# Meeting a partly greasy, partly acidic surface on the HicB antitoxin

A surface that mixes greasy side chains, acidic groups and exposed backbone asks a binder to bury carbon without stranding polar atoms. Here that surface belongs to a bacterial HicB family antitoxin, and its partner is a 68-residue minibinder.

Target sequence: MKKSNHYLKIVEWSEEDQCYVGTCPGLMLGGIHGDDEAKVYKELCQAVEEWIEIYQKDQDPLPESTAGKEYSGKFVVRVGRDLHKALAIDALRHGESLNAYCVNKLREERSPNEGNRRMQGSSRRACTPSSSKKTLMHPSRRFRENRDDV

Starting binder: QIIELFLELLRMFRSPPEQIDWKELYELFEKLLEEVAKETGGDEDAAKELRQQFIRMMKPHQKEAKKQ

Folding the sequences together gives this model.
């Protein structure tokens, strides 16, 4: 059982630093910088081991795990009054509980729909579909929008 | 020189964790390691001790950052 497995190690390209940066958030501060991604990862692994060793030598409790955690599926988000009201009304319009509505929206943002979120931010398409949920079949519409085609 | 590098490291650690330029701090530490390697002929034990001291200097800042 390696304790380092409980900590998420990240190596990514930094546009600001123009190099790879390896970090282990929640355990070590700072990061390993370098032009060779594999070397950065190797050095990061070594640094994580050294940080864990020092915590243990000093008899300090290790920081909370960041990898391999179990999650209950419940958490609290304070969304503010206005968004709470908007979400509650939107859930009613969709015939869903607030919880189900929010879960569906969060799933849409996480799956391959990330691209959709960016496309949805494209001003070209107004978010017309809220009501067309029922007409998923169209290639249209019923039709009326003056016409459907589409 | 070693003493100047070490004193500059200590100066940087006076700042709160969110104000520290961690890239610059690590670069400074790498320079310190290089100078120590020159003076000790590449003594691995000396390098290891210096890395441990560096981590011990950072560890209190990690605890402070976590309290946020």
């Amino acid at each position: 059982m390696k304790k380092s497995n409980h900590y998420l190690k990240i190596v990514e390209w930094s546009e600001e630093d123009q190099c790879y940066v390896g970090t282990c958030p929640g355990l070590m501060l700072g990061g390993i910088h370098g032009d060779d991604e594999a070397k950065v990862y190797k050095e990061l692994c070594q640094a994580v081991e050294e940080w864990i060793e020092i915590y243990q030598k000093d008899q300090d409790p290790l920081p909370e795990s960041t990898a391999g955690k179990e999650y209950s599926g419940k958490f609290v988000v304070r969304v503010g009054r206005d968004l709470h009201k908007a979400l509650a009304i939107d859930a009613l319009r969709h015939g869903e509980s607030l919880n189900a509505y929010c879960v569906n929206k969060l799933r849409e943002e996480r799956s391959p729909n990330e691209g959709n979120r960016r496309m949805q931010g494209s001003s070209r398409r107004a978010c017309t579909p809220s009501s067309s949920k029922k007409t998923l079949m169209h290639p249209s519409r019923r039709f009326r929008e003056n016409r459907d085609d589409v | 020189q070693i003493i100047e590098l070490f004193l500059e490291l200590l100066r940087m650690f006076r700042s709160p964790p969110e104000q520290i330029d961690w890239k610059e701090l690590y670069e400074l530490f790498e320079k310190l390691l290089e100078e120590v390697a020159k003076e000790t002929g590449g003594d691995e034990d000396a390098a290891k001790e210096l890395r441990q001291q560096f981590i011990r200097m950072m560890k209190p800042h990690q605890k402070e950052a976590k309290k946020q």

Initially, binder helix 2 lies against the target's L29–G30 loop, while helix 3 follows the target helix bearing E50, W51, I54 and D58. Every structure and outcome here comes from computational prediction, not measurement. Each trial modifies the incumbent, the best design so far.

## Along the target helix

How does Q52L alter the interaction with the target?

Prediction: It is enhanced, and L52 is carried forward. In helix 3, the binder's glutamine rests only on target I54, whereas leucine also reaches E50 and E53. It plausibly suits the carbon stems of those glutamates.

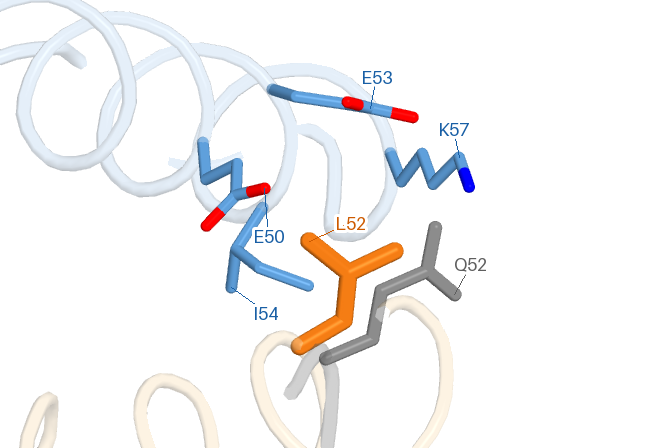
Q52L near target E50, E53, I54 and K57, with the old side chain gray, the new orange and the target blue. Here and below, any dashes link polar atoms that lie close in one sampled model; the discussion ignores those that don't recur across predictions.

Do R51N, L52Y and Q62F together gain affinity?

Prediction: No, affinity falls sharply, and no reliable binding arrangement emerges. These helix 3 replacements remove the charge paired with target E50, enlarge the residue against target I54 and eliminate a hydrogen-bond donor to target G26. Any could be responsible.

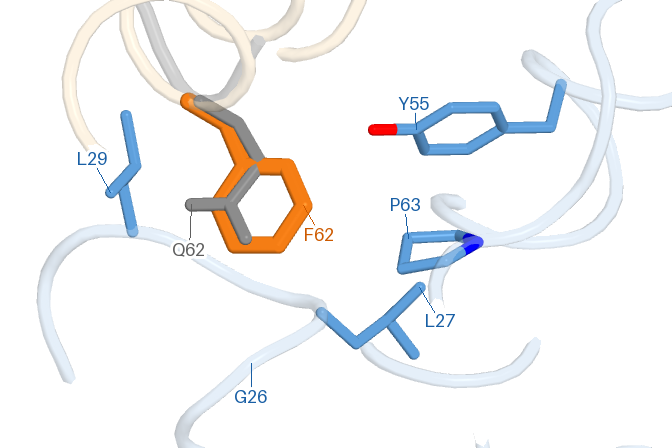
Q62F, overlaid on the earlier pose, near target G26, L27, L29, Y55 and P63.

## Helix 2 and the target's loops

What happens to binding with K23R and R51I?

Prediction: It becomes much weaker, leaving the binder's placement uncertain. Arginine preserves the charge facing target D17, but isoleucine cannot form a salt bridge with target E50. That makes R51I the likelier culprit, though it is not isolated.

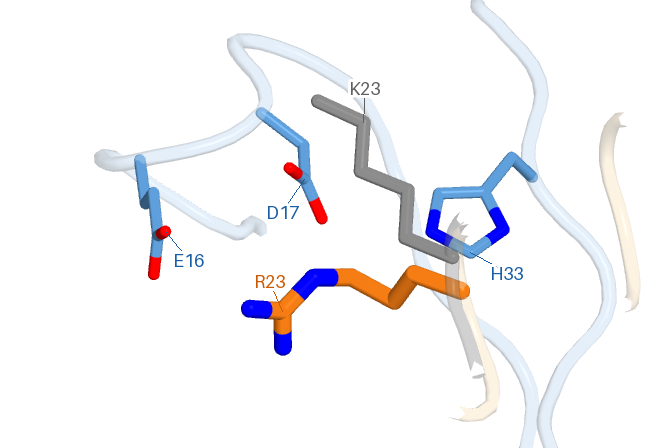
K23R, overlaid on the earlier pose, near target E16, D17 and H33.

What does K38R do to affinity?

Prediction: Nothing meaningful, so the incumbent stays. Neither side chain at this helix 2 position makes lasting contact with the target.

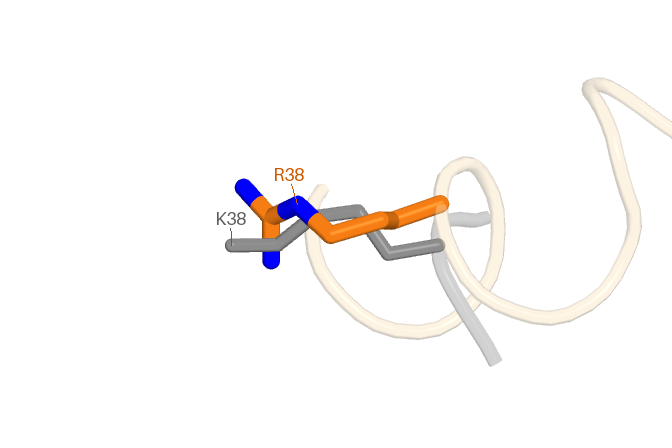
K38R, with no target residue close enough to draw.

How do D21N, E27D and Q62R alter the interaction?

Prediction: It strengthens, and all three are kept. Binder R62 retains glutamine's hydrogen bond to the target's G26 backbone, adds another at L27 and reaches P63. Binder Y26 also gains target G31. Arginine's reach and multiple donors may explain the gain, although the other two replacements, both out of contact, could act indirectly.

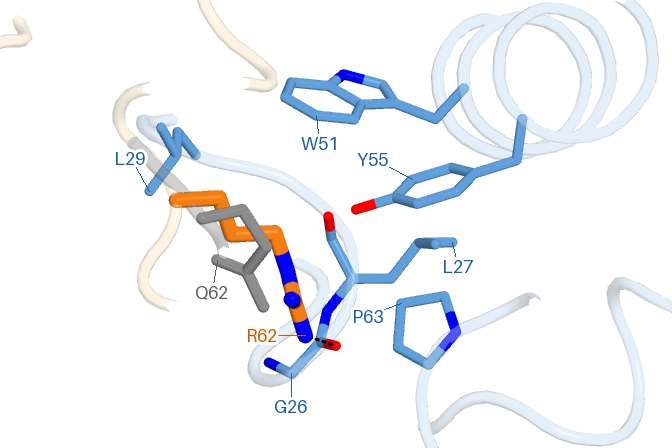
Q62R near target G26, L27, L29, W51, Y55 and P63.

Do K23G and R56Y bring a gain in affinity?

Prediction: No, they greatly reduce it, and no convincing complex forms. Glycine removes the side chain lying on target D17 and H33 and may loosen helix 2. Tyrosine gives up the charge paired with target D58.

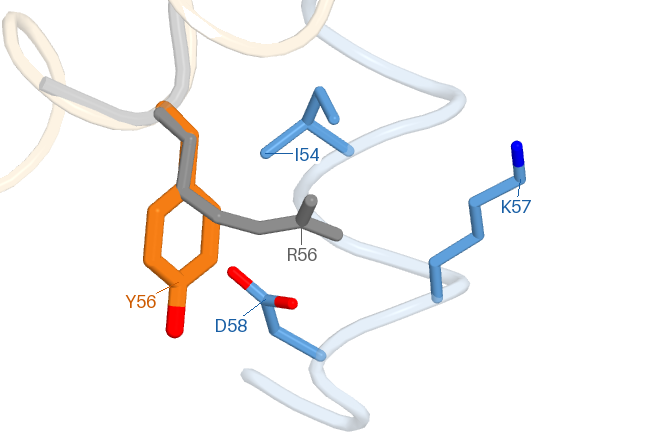
R56Y, overlaid on the earlier pose, near target I54, K57 and D58.

What happens to binding with Y26F, L52P and R62K?

Prediction: It weakens severely, with no dependable pose. Proline may disrupt helix 3, phenylalanine lacks tyrosine's hydroxyl beside the target's L29 backbone, and lysine is less suited to bridging target G26 and L27. Their effects cannot be separated.

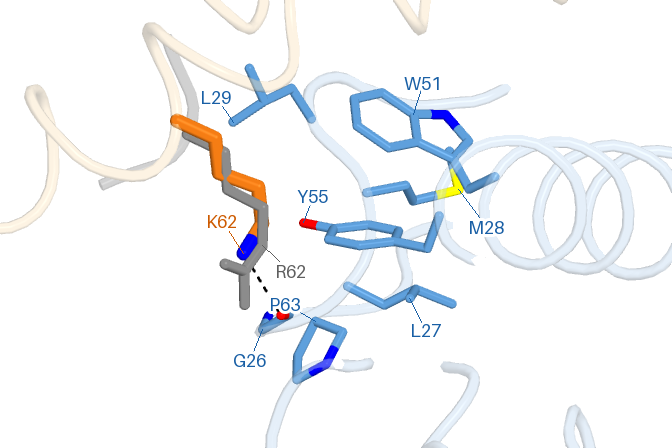
R62K near target G26, L27, M28, L29, W51, Y55 and P63.

What does H61A do to affinity?

Prediction: It lowers it. Both histidine and alanine only graze target L29 from helix 3, so the contacts do not explain the loss.

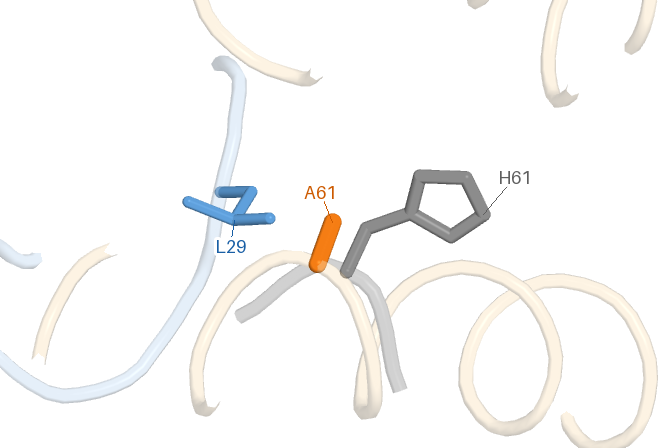
H61A beside target L29.

How does W22Y alter the interaction?

Prediction: It is diminished. Tyrosine still covers target L29 and G30, but neighboring binder Y26 loses its packing against target L29 and G31. The larger tryptophan ring may help seat helix 2.

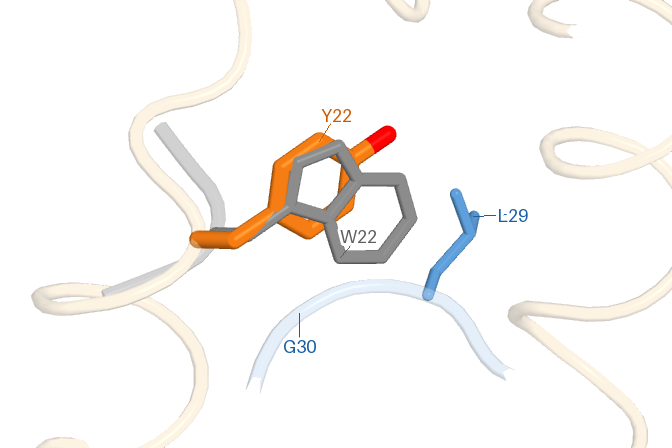
W22Y beside target L29 and G30.

## Around target L29, H33 and W51

Do Y26M, M58F and K59N increase affinity?

Prediction: No, it drops steeply, and the binder cannot be placed reliably. The replacements remove a hydrogen-bond partner for target L29, put a rigid ring beside target W51 and abandon the charge facing target D58 and D60. No single cause is established.

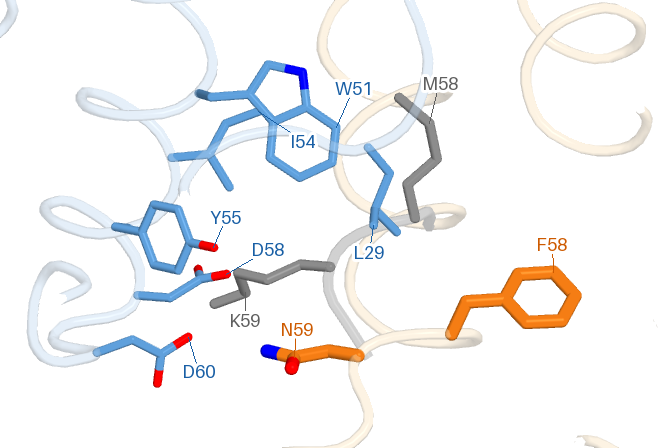
K59N and M58F near target L29, W51, I54, Y55, D58 and D60.

What happens to binding with E30Q and K59Y?

Prediction: It improves, and both join the incumbent. Binder Y59 trades lysine's salt bridges for broader packing on target W51, I54, Y55 and D58, plus a hydrogen bond to D60. Binder Q30 merely brushes target E43, while binder Y26 moves from target L29 and G30 to I32 and H33, bonding to the latter's backbone. A ring with a polar tip seems well suited to position 59, but either replacement could contribute.

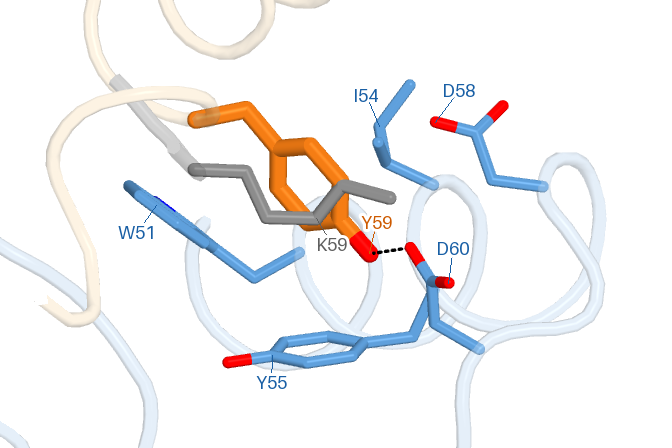
K59Y near target W51, I54, Y55, D58 and D60.

What do W22I and K23R do to affinity?

Prediction: They reduce it. Isoleucine keeps target L29 but loses G30. Arginine gains a salt bridge to target D17 and a hydrogen bond to H33, but loses C19. Binder Y26 slips back to the target loop, so the new polar contacts apparently cannot offset the altered packing.

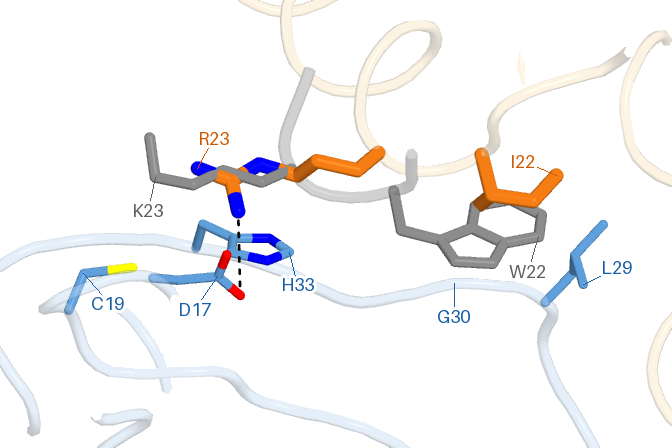
K23R and W22I near target D17, C19, L29, G30 and H33.

How does M58V alter the interaction?

Prediction: It is greatly diminished. Valine still touches target L29 and W51, but binder W22 loses target G30 and binder Y26 loses its bond to target H33. A short, branched side chain probably fills this space less well than flexible methionine, and is less favorable in a helix.

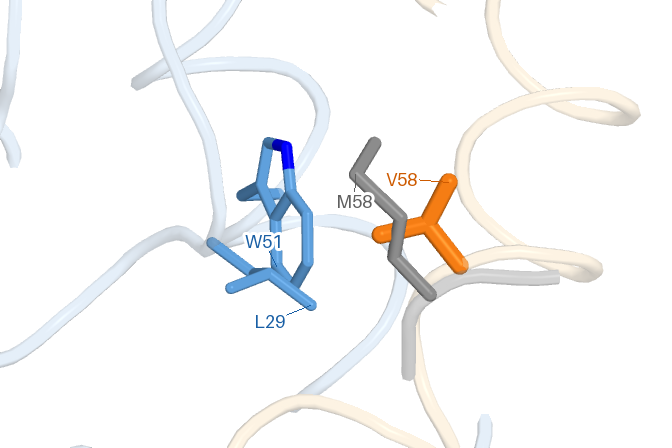
M58V beside target L29 and W51.

Do Y26T, K48A and Y59F gain affinity?

Prediction: No, the loss is large, and the binder shifts. Threonine meets target G30 and G31 instead of I32, H33 and E43. Alanine drops the salt bridge to target E53, and phenylalanine keeps most ring packing but cannot hydrogen-bond to target D60. All three may matter.

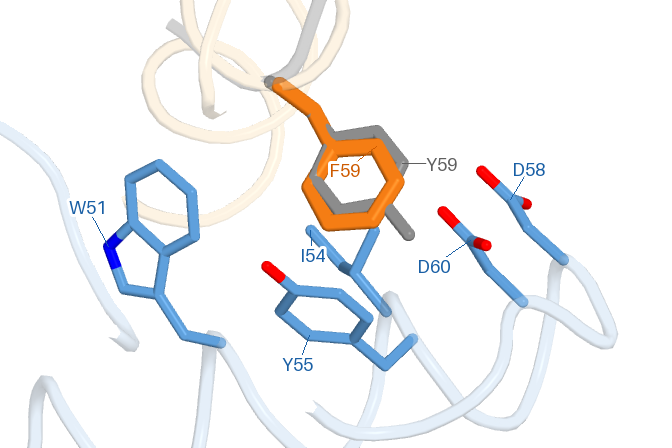
Y59F near target W51, I54, Y55, D58 and D60.

What happens to binding with K23W and L52F?

Prediction: It gets weaker. In a shifted pose, binder position 23 leaves target D17, C19 and H33 for V21, T23, G30 and G31. Phenylalanine keeps target I54 but loses E50. The rings may be too bulky for the previous fit.

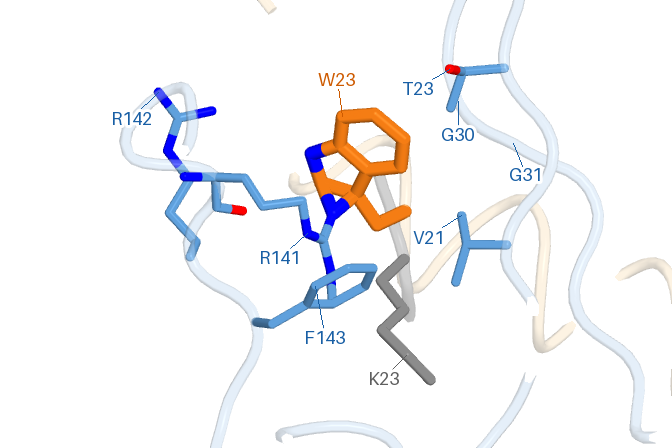
K23W, with the old binder overlaid on the new pose, near target V21, T23, G30, G31, R141, R142 and F143.

## Helix 3 and the acidic rim

What does H61A do to affinity in the present incumbent?

Prediction: It lowers it again. Contact with target L29 stays marginal, but binder R62 leaves target Y55 and D60, its partners in this incumbent, for G26, L27 and L29. Histidine may act indirectly, though this rearrangement cannot explain the earlier loss.

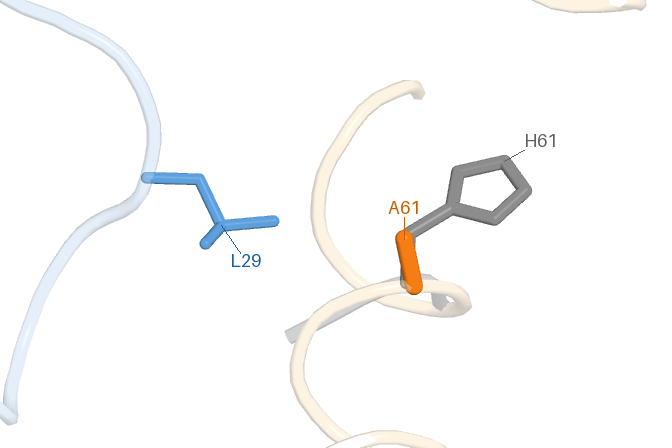
H61A beside target L29.

How does K48R alter the interaction?

Prediction: It is essentially unaltered, and lysine stays. Both residues form a salt bridge with target E53, suggesting that either positive group serves.

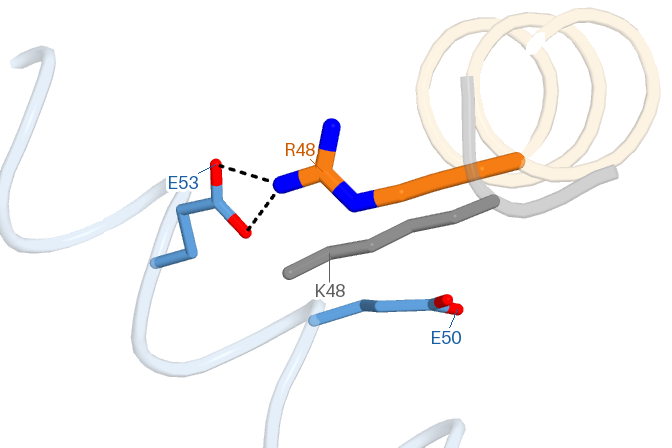
K48R near target E50 and E53.

Is R51D a gain-of-affinity replacement?

Prediction: No, affinity falls sharply. A salt bridge with target E50 becomes a close encounter between negative charges. Repulsion probably compounds the lost attraction, and both earlier trials that remove this arginine also fare badly.

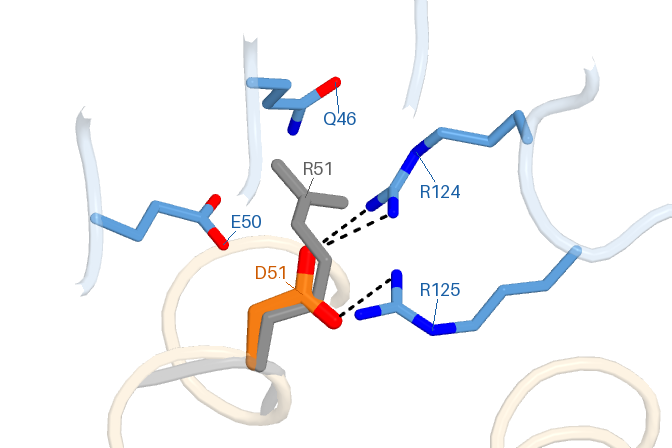
R51D, with the old binder overlaid on the new pose, near target Q46, E50, R124 and R125.

What happens to binding with Y59N and R62F?

Prediction: It weakens. Asparagine only skims the patch that tyrosine covers, while phenylalanine exchanges target Y55 and the D60 salt bridge for L29. Binder K63 picks up target D60, apparently without making up the difference.

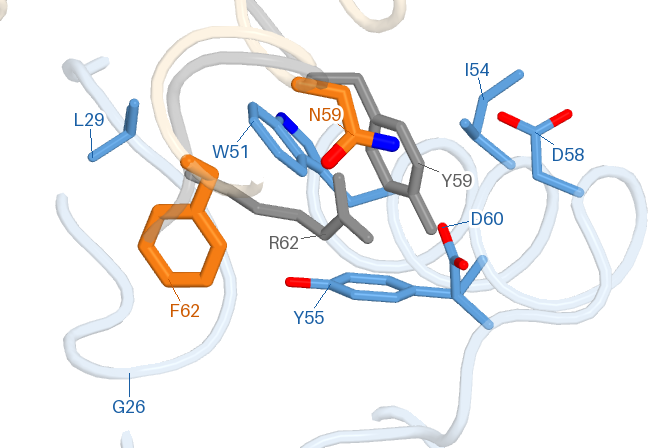
Y59N and R62F near target G26, L29, W51, I54, Y55, D58 and D60.

## The whole interface

The best design carries D21N, E27D, E30Q, Q52L, K59Y and Q62R. Its interface is modelled confidently, and its predicted binding is far better than the starting design's.

Final binder: QIIELFLELLRMFRSPPEQINWKELYDLFQKLLEEVAKETGGDEDAAKELRLQFIRMMYPHRKEAKKQ

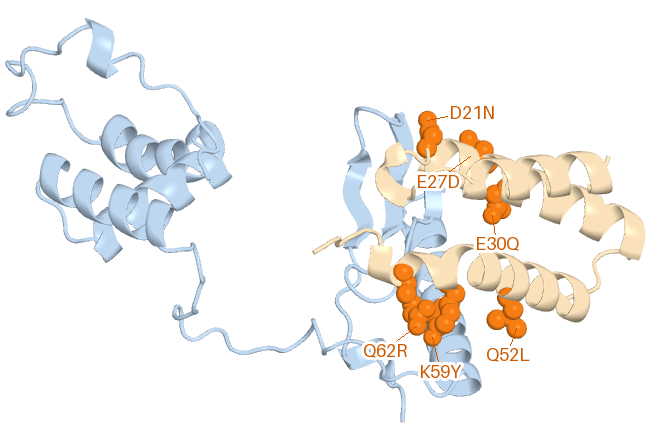
The final complex, with the target pale blue, the binder pale orange and changed side chains as orange spheres.

What does this target want from a binder?

The predictions favor a nonpolar stripe on helix 3, with L52, I55, flexible M58 and Y59 covering target I54, W51 and L29. Around it, positive binder residues meet target acids: lysine or arginine at 48 with E53, R51 with E50, R56 with D58 and R62 with D60, which also accepts a hydrogen bond from binder Y59. On helix 2, they favor broad W22 over the target loop, slender K23 beside target D17, and Y26 bonding to target H33 and E43.

Single replacements support the choices at binder positions 22, 51, 52, 58 and 61; I55 is untested, and most others rest on combined changes. The predictions argue against an acid at 51, smaller residues at 22 or 58, and trimming H61 despite its faint contact. Less directly, they also disfavor helix breakers and bulky rings at 23 and 52.